Biochemist: A histidine on one of the target's helices has three side chains of the starting binder gathered around it. The target is a bacterial Activator of Hsp90 ATPase homologue 1/2-like C-terminal domain-containing protein, and the design is a 77-residue minibinder.

Target sequence: MTPAQTTVASEGGKIVVKRTIPATVDELFDAWLDPESLAQWMRPGTDALSTATVDARVGGTFEVVMHYPDGPKRHHGEYRVIDRNRKLVFTWISDATHHAETLVTVDFHPALSSTEIVLTHERMPDHEAALSHSHGWTAALQLLETLLAR

Starting binder: MPRLTLEEFLAETADLDDEERVFIQFRTRLPDGSYVFFVIRTREEDGEITITDYLVLAEDEEEVRELEERFPWGFGL

The two are predicted to dock like this:
Amino acid sequence: MTPAQTTVASEGGKIVVKRTIPATVDELFDAWLDPESLAQWMRPGTDALSTATVDARVGGTFEVVMHYPDGPKRHHGEYRVIDRNRKLVFTWISDATHHAETLVTVDFHPALSSTEIVLTHERMPDHEAALSHSHGWTAALQLLETLLAR
Amino acid sequence: MPRLTLEEFLAETADLDDEERVFIQFRTRLPDGSYVFFVIRTREEDGEITITDYLVLAEDEEEVRELEERFPWGFGL
């Protein structure tokens, strides 16, 4: 397991999270578009699964409801690019973005026995949102790696 | 990533300064009834955030409670 590296841009509201995961690019790409997978790895650190729906096409929408101790929190957006095994681009809207429409780009770089994910999250409304999401994406990718290691 | 016992983790993080925070990210229950916690230590300096990852073993429910009472959950999506 390789430590995540996160840099928060003080201007422009952008974070970049990089992680190399010992999984095939097919497994990783599918995990982002499968609602049963999203329910397992896009969740706060309790045992409760999220609830997810996905319309996996450009212009399709997704929703992930995460169950925090203080109640459910909705995350949703629209797919802008679905380039299999290379790139996903989707919008991301939640309470943590103050309901601003933010943009996530996930780039997949396959290697022999692993895949590097580079996640770029832009249009953050403020520094606190950028910090919060740097923590959140780091945690989500750690959990995804754990699940795929089975 | 090396797995720490709770005692080792508490010793590792005993001297946090004002720029540092510790957050619990998630936990996974093991077959023997213990838990592995994914925990981060963050440092904010000069507009940059540095994140160090830890795997922390909590051997029983008492250690689970101690860890969860001592550190906040920090999953931030």
């Amino acid at each position: 397991m390789t430590p995540a590296q996160t840099t928060v841009a003080s201007e422009g509201g952008k974070i970049v999270v990089k992680r190399t995961i010992p999984a095939t690019v097919d497994e990783l790409f599918d995990a982002w578009l499968d609602p049963e997978s999203l329910a397992q790895w896009m969740r706060p650190g309790t045992d409760a699964l999220s609830t997810a729906t996905v319309d996996a096409r450009v212009g399709g929408t997704f929703e992930v409801v995460m169950h925090y101790p203080d109640g459910p929190k909705r995350h949703h957006g629209e797919y802008r690019v679905i380039d299999r095994n290379r790139k996903l681009v989707f919008t991301w809207i939640s309470d943590a973005t103050h309901h601003a429409e933010t943009l996530v780009t996930v780039d997949f770089h396959p290697a022999l026995s692993s895949t590097e994910i580079v996640l770029t999250h832009e249009r953050m409304p403020d520094h606190e949102a950028a910090l919060s999401h740097s923590h959140g994406w780091t945690a989500a990718l750690q959990l995804l790696e754990t699940l795929l290691a089975r | 990533m090396p797995r720490l016992t709770l005692e080792e983790f508490l010793a590792e993080t005993a001297d946090l300064d004002d720029e540092e925070r510790v957050f619990i990210q998630f936990r996974t229950r093991l077959p023997d009834g213990s838990y592995v916690f994914f925990v981060i230590r963050t440092r904010e300096e000069d507009g940059e955030i540095t994140i160090t990852d830890y795997l922390v073993l909590a051997e029983d429910e008492e250690e689970v409670r101690e860890l969860e009472e001592r550190f906040p959950w920090g999953f931030g999506l």

How do they meet?

Structural biologist: All structures and binding outcomes here are computed predictions, with no experimental measurement behind them. That histidine is target H135, against which binder F23, I40 and T42 rest. The binder presents three strands and a C-terminal loop, whose L77 nestles among target M66, W92, H133, G136 and W137. Each mutant is compared with the reference, the best design so far.

Biochemist: What does G47A do, in the binder loop between the second and third strands?

Structural biologist: It is predicted to be harmless. Glycine only grazes target V8, while alanine forms a backbone hydrogen bond with target S10. The methyl group fits but brings no advantage, so the starting design remains the reference.

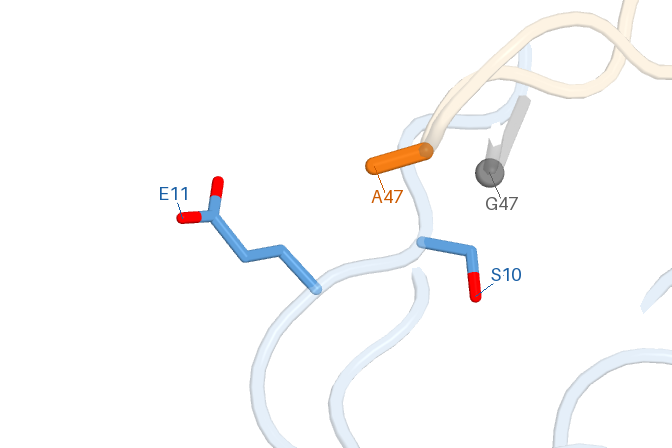
G47A beside target S10 and E11, with the old side chain gray, the new one orange and target residues blue. The close-ups each come from a single predicted structure, whose polar contacts are dashed; the text counts only contacts that most of the models share.

Biochemist: And M1F, at the binder's N-terminus?

Structural biologist: Harmless, by the prediction. Methionine brushes the target's own M1, and phenylalanine is just as loosely placed beside target A4. Neither engages much, and the edit is set aside.

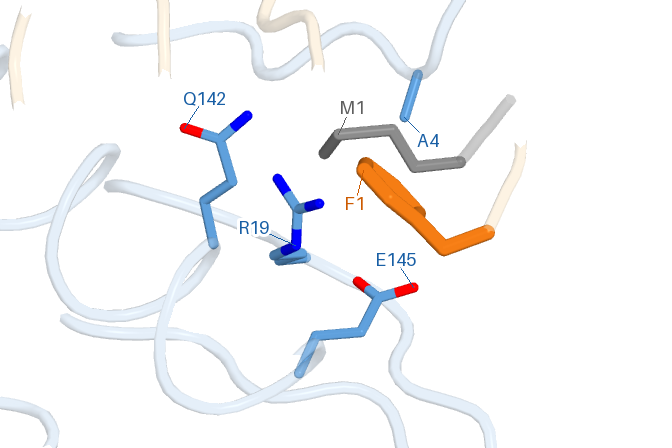
M1F, with the old binder laid onto the new pose, near target A4, R19, Q142 and E145.

Biochemist: What about I51M, in the third strand?

Structural biologist: The predicted effect is neutral. Isoleucine makes only glancing contacts, whereas methionine lies against target T6, V8, S134, H135 and T138 and pairs its backbone with T6. Binder T42 and F75 lose some packing, which may offset that gain. Isoleucine stays.

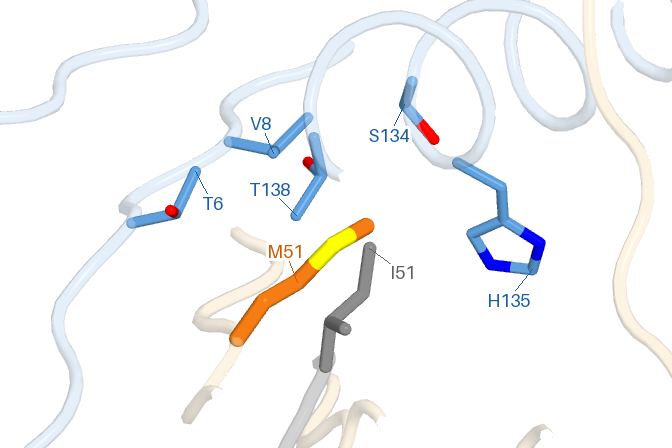
I51M among target T6, V8, S134, H135 and T138.

Biochemist: Back at the N-terminus, how does M1Y fare?

Structural biologist: This mutant is predicted to be harmless. Tyrosine replaces methionine's faint contact with a hydrogen bond to target R19, but a bond from a presumably mobile chain end may be worth little. The reference is unchanged.

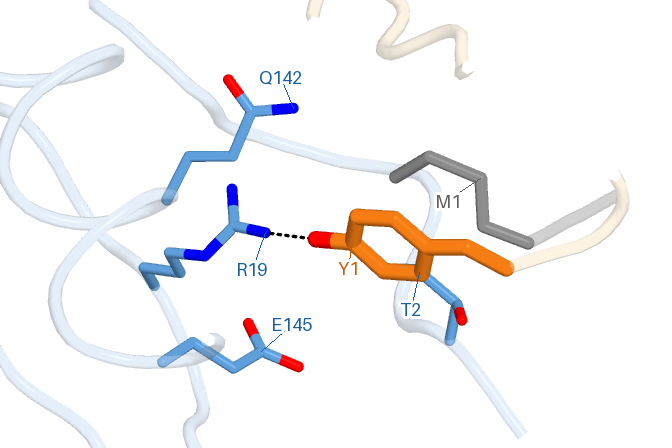
M1Y, with the old binder laid onto the new pose, near target T2, R19, Q142 and E145.

Biochemist: And L77M, at the other end?

Structural biologist: No real change is predicted, so leucine stays. Methionine keeps leucine's packing against target M66, W92, G136 and W137, while the backbone hydrogen bonds rearrange. The pocket seems to accept either hydrophobic chain.

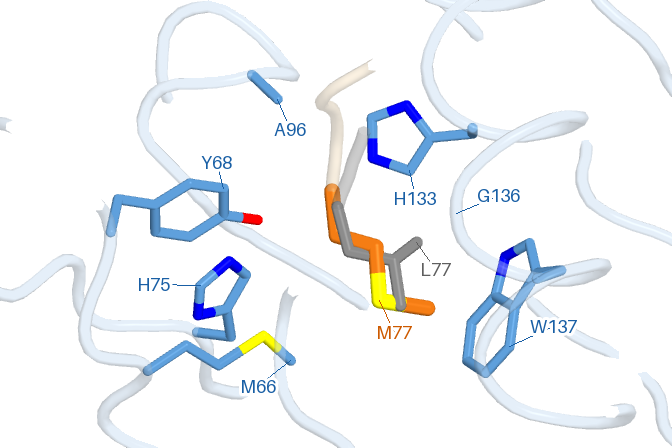
L77M among target M66, Y68, H75, H133, G136 and W137.

Biochemist: What happens with W73F, in the same loop?

Structural biologist: It is predicted to be harmless, and is not kept. Tryptophan rests on target G45, which the smaller ring scarcely reaches. That suggests this contact contributes little in the starting design.

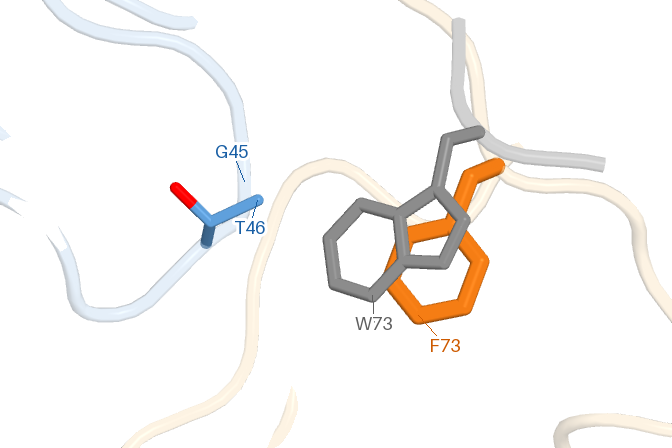
W73F beside target G45 and T46.

Biochemist: G76D puts a charge into that loop. What follows?

Structural biologist: The prediction is neutral. Glycine's backbone hydrogen bond to target S132 disappears, and aspartate merely skims the surface. Binder I51 gains packing on target S134 and H135, perhaps compensating. Glycine remains.

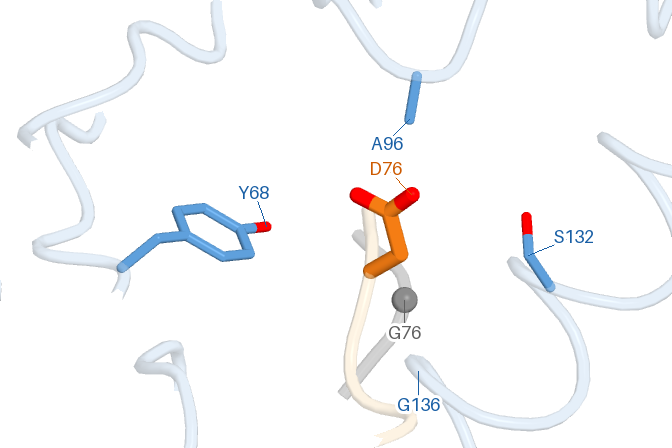
G76D near target Y68, A96, S132 and G136.

Biochemist: What about F26Y, in the first strand?

Structural biologist: That edit is predicted to be helpful, and the mutant becomes the reference. Both rings lie against target G45, Q142 and L143, so their direct contacts don't explain the gain. Elsewhere, binder F38 picks up target T138, and binder F75 trades target R43, P44 and M66 for L131 and S132. A hydroxyl may suit the partly polar surroundings, but that is an inference.

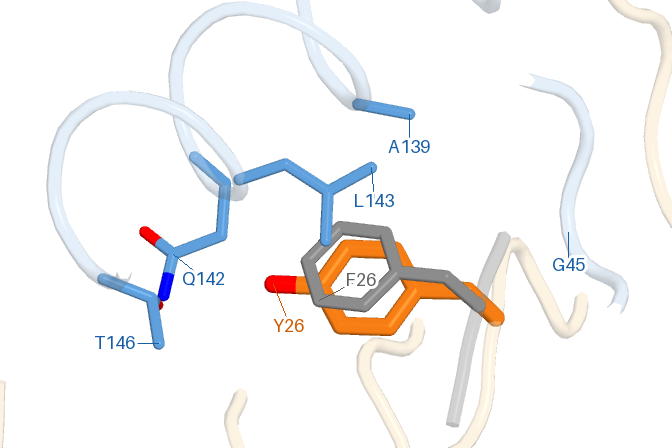
F26Y among target G45, A139, Q142, L143 and T146.

Biochemist: With Y26 in place, what does L77F do?

Structural biologist: It comes out as harmless in the prediction. Phenylalanine retains leucine's packing partners and adds target H75 and A140, while binder G47 and E48 lose contacts with target S10 and T7. Filling the pocket further brings no net benefit, so leucine stays.

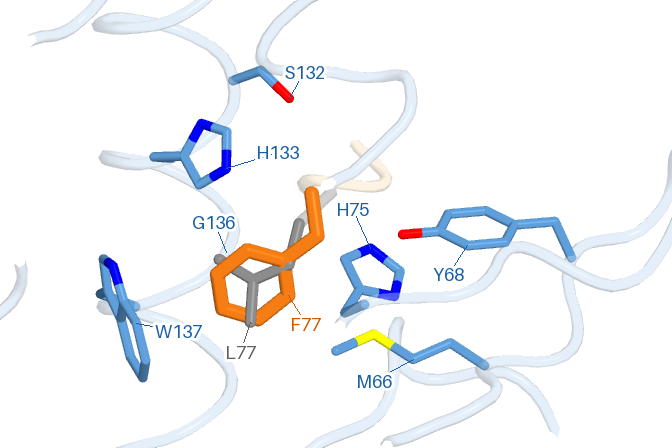
L77F among target M66, Y68, H75, S132, H133, G136 and W137.

Biochemist: And M1W?

Structural biologist: Predicted to be harmless, and not carried forward. Tryptophan settles against target Q142 and E145, which methionine only brushes, but binder Y26 loses its packing on Q142. The two rings may be competing for one surface.

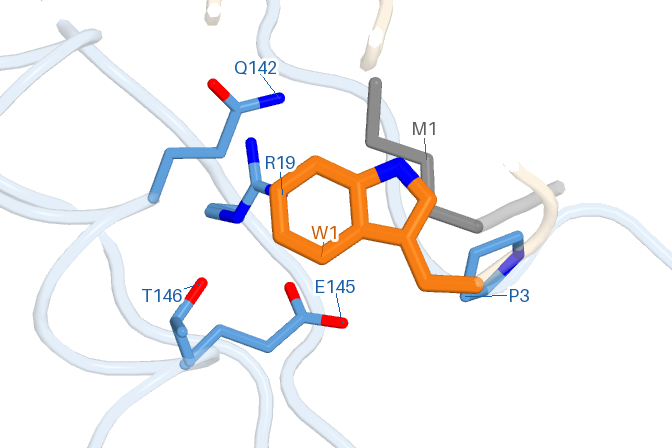
M1W near target P3, R19, Q142, E145 and T146.

Biochemist: What comes of E44P, in the second strand?

Structural biologist: It is predicted to be harmful, so glutamate stays. Glutamate hydrogen-bonds to target H127, whereas proline finds no lasting partner. Nearby, binder G47 and E48 let go of target S10 and T7, although neutral mutants lose those contacts too. The likelier causes are the missing H127 bond and proline itself, which lacks a backbone NH and fits strands poorly.

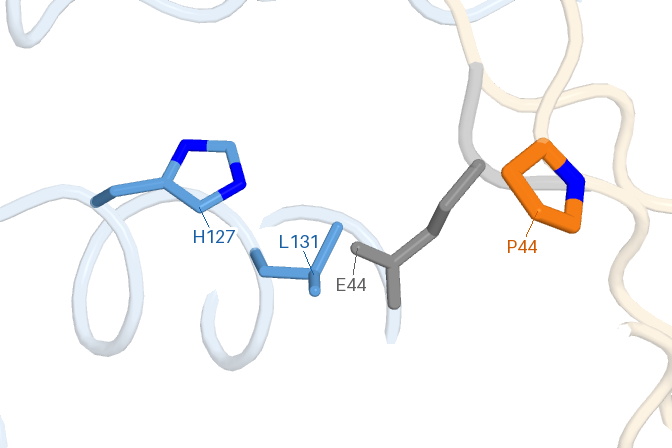
E44P beside target H127 and L131.

Biochemist: How about Q25M, in the first strand?

Structural biologist: The prediction is helpful, and the reference now carries Q25M with F26Y. Glutamine lies against target A139; methionine keeps that contact and also reaches target H135. A flexible, nonpolar chain probably suits the alanine methyl and histidine ring better than an amide does.

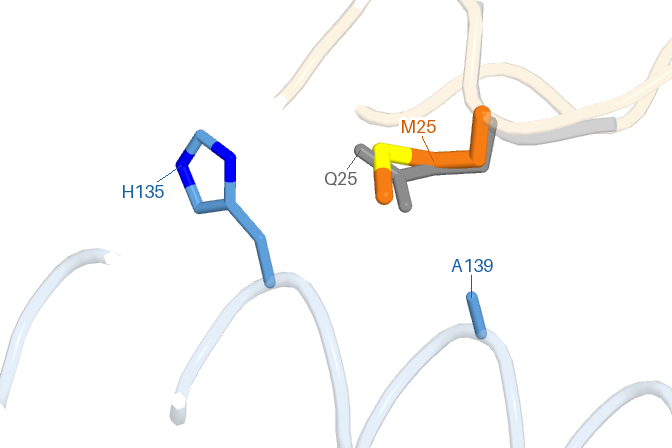
Q25M beside target H135 and A139.

Biochemist: What does G76K do in the C-terminal loop?

Structural biologist: It is predicted to be harmless, leaving the reference as it is. Lysine leans on target S132 in place of glycine's backbone hydrogen bond, and binder F75 loses its hold on target S132 and H135. With either charge tolerated, this position seems to have little electrostatic preference.

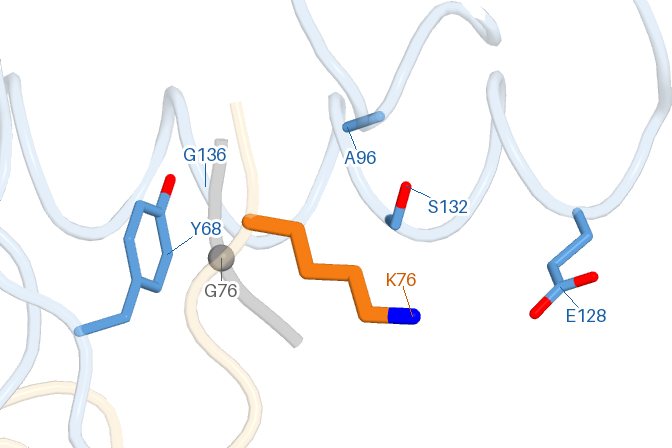
G76K near target Y68, A96, E128, S132 and G136.

Biochemist: And G74E, in the same loop?

Structural biologist: Another predicted neutral result. Glycine hardly meets target H135, while glutamate both rests against it and hydrogen-bonds to it. However, binder F75 gives up its own contacts with that histidine, so this looks like an exchange of partners. Glycine stays.

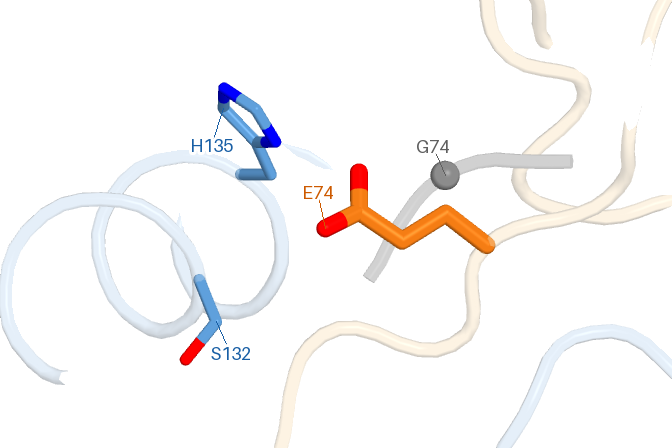
G74E beside target S132 and H135.

Biochemist: What about D53E, in the third strand?

Structural biologist: It is predicted to be helpful by a large margin, and joins the reference. Both acids form a salt bridge with target R19 and a backbone hydrogen bond with target A4, but the packing moves from A4 to target T138. The extra methylene may let the acid reach the arginine more comfortably while touching the helix. The first strand also adjusts: binder M25 gains a backbone bond with target G45, and binder Y26 shifts from G45 to target P44. The benefit may therefore be spread across the interface.

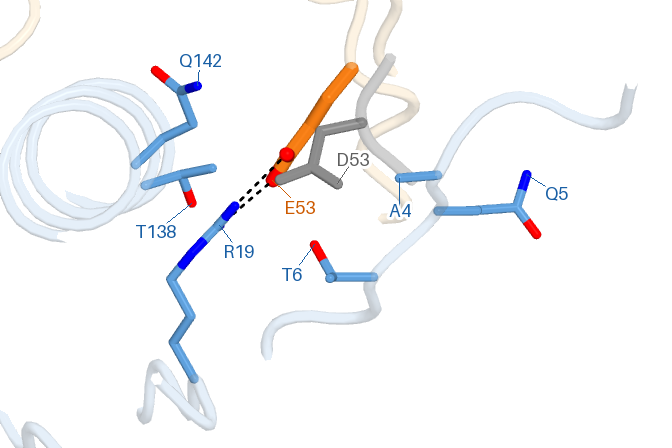
D53E among target A4, Q5, T6, R19, T138 and Q142.

Biochemist: How does L77K fare against that reference?

Structural biologist: Harmless, according to the prediction. Lysine abandons all of leucine's pocket contacts and makes just a backbone hydrogen bond to target H135, plausibly because its charge resists burial. New contacts elsewhere, including binder R29 on target D47, may compensate, or the pocket may be dispensable. Leucine is retained.

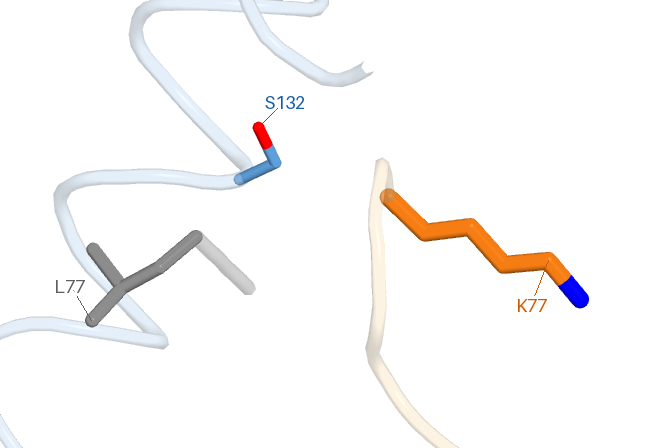
L77K, with the old binder laid onto the new pose, near target S132.

Biochemist: And T28E, in the first strand?

Structural biologist: This edit is predicted to make no real difference and is left out. Threonine's hydrogen bond to target R43 gives way to salt bridges with target R43 and R150. The charges match, but the cost of stripping water from them may cancel the attraction.

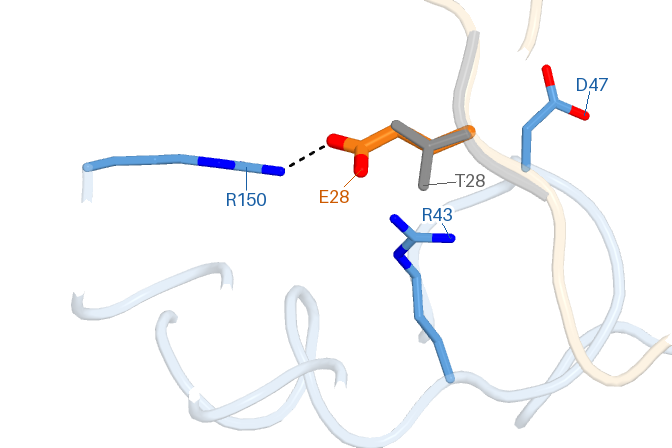
T28E near target R43, D47 and R150.

Biochemist: What happens with Y26A?

Structural biologist: A harmful result is predicted, and tyrosine stays. In the reference it lies against target P44 and L143 and hydrogen-bonds to target Q142; alanine reaches only target G45. Neighbouring binder R27 also loses contacts with target R43 and D47. The ring appears to bridge the target's loop and helix while steadying its own strand.

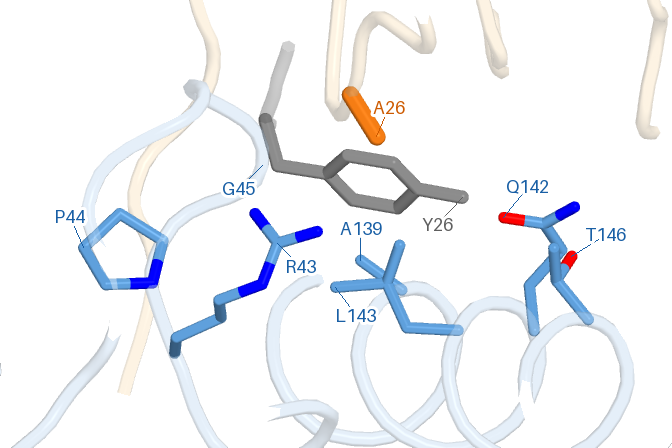
Y26A among target R43, P44, G45, Q142 and L143.

Biochemist: And F38Y, in the second strand?

Structural biologist: It is predicted to be harmful, so phenylalanine remains. Both rings sit on target A139 and Q142, leaving the loss unexplained locally. Binder Y35 and F75 lose packing on target D47 and K73 respectively, so accommodating the hydroxyl may disturb the wider fit.

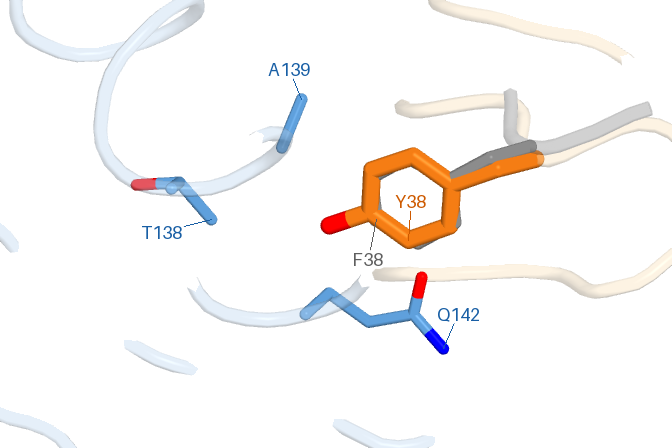
F38Y beside target T138, A139 and Q142.

Biochemist: Which design is best overall?

Structural biologist: The one carrying Q25M, F26Y and D53E. It is predicted to be far better than the start, and its interface is modelled with confidence.

Final binder: MPRLTLEEFLAETADLDDEERVFIMYRTRLPDGSYVFFVIRTREEDGEITITEYLVLAEDEEEVRELEERFPWGFGL

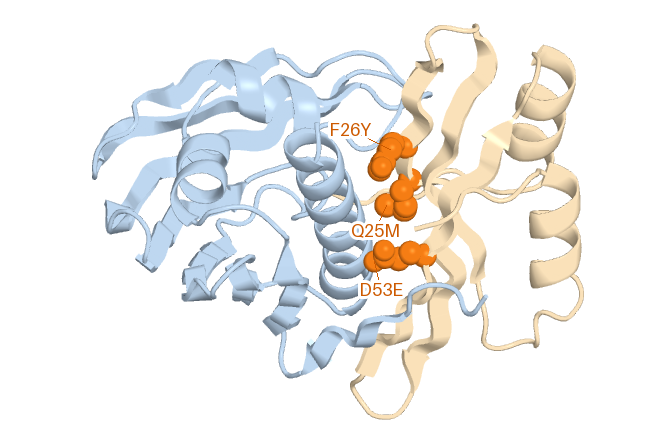
The final complex, with the target pale blue, the binder pale orange and the side chains changed by Q25M, F26Y and D53E as orange spheres.

Biochemist: So what does this target want from a binder?

Structural biologist: The predictions favor an interface carried by the binder's strands. Binder G47, I49, I51 and E53 pair their backbones with target S10, V8, T6 and A4, while binder F23, I40 and T42 surround target H135. On that framework, they favor glutamate over aspartate at binder position 53, reaching target R19 and T138, and a flexible nonpolar chain at 25, covering target H135 and A139. Position 26 does best with tyrosine, spanning target P44, Q142 and L143, yet 38 prefers phenylalanine, so a hydroxyl has to be judged site by site.

The binder's N-terminus and C-terminal loop tolerate varied chemistry, and extra contacts there bring no predicted gain. The things to avoid are removing the ring at 26, adding a hydroxyl at 38, and putting proline at 44, where glutamate reaches target H127.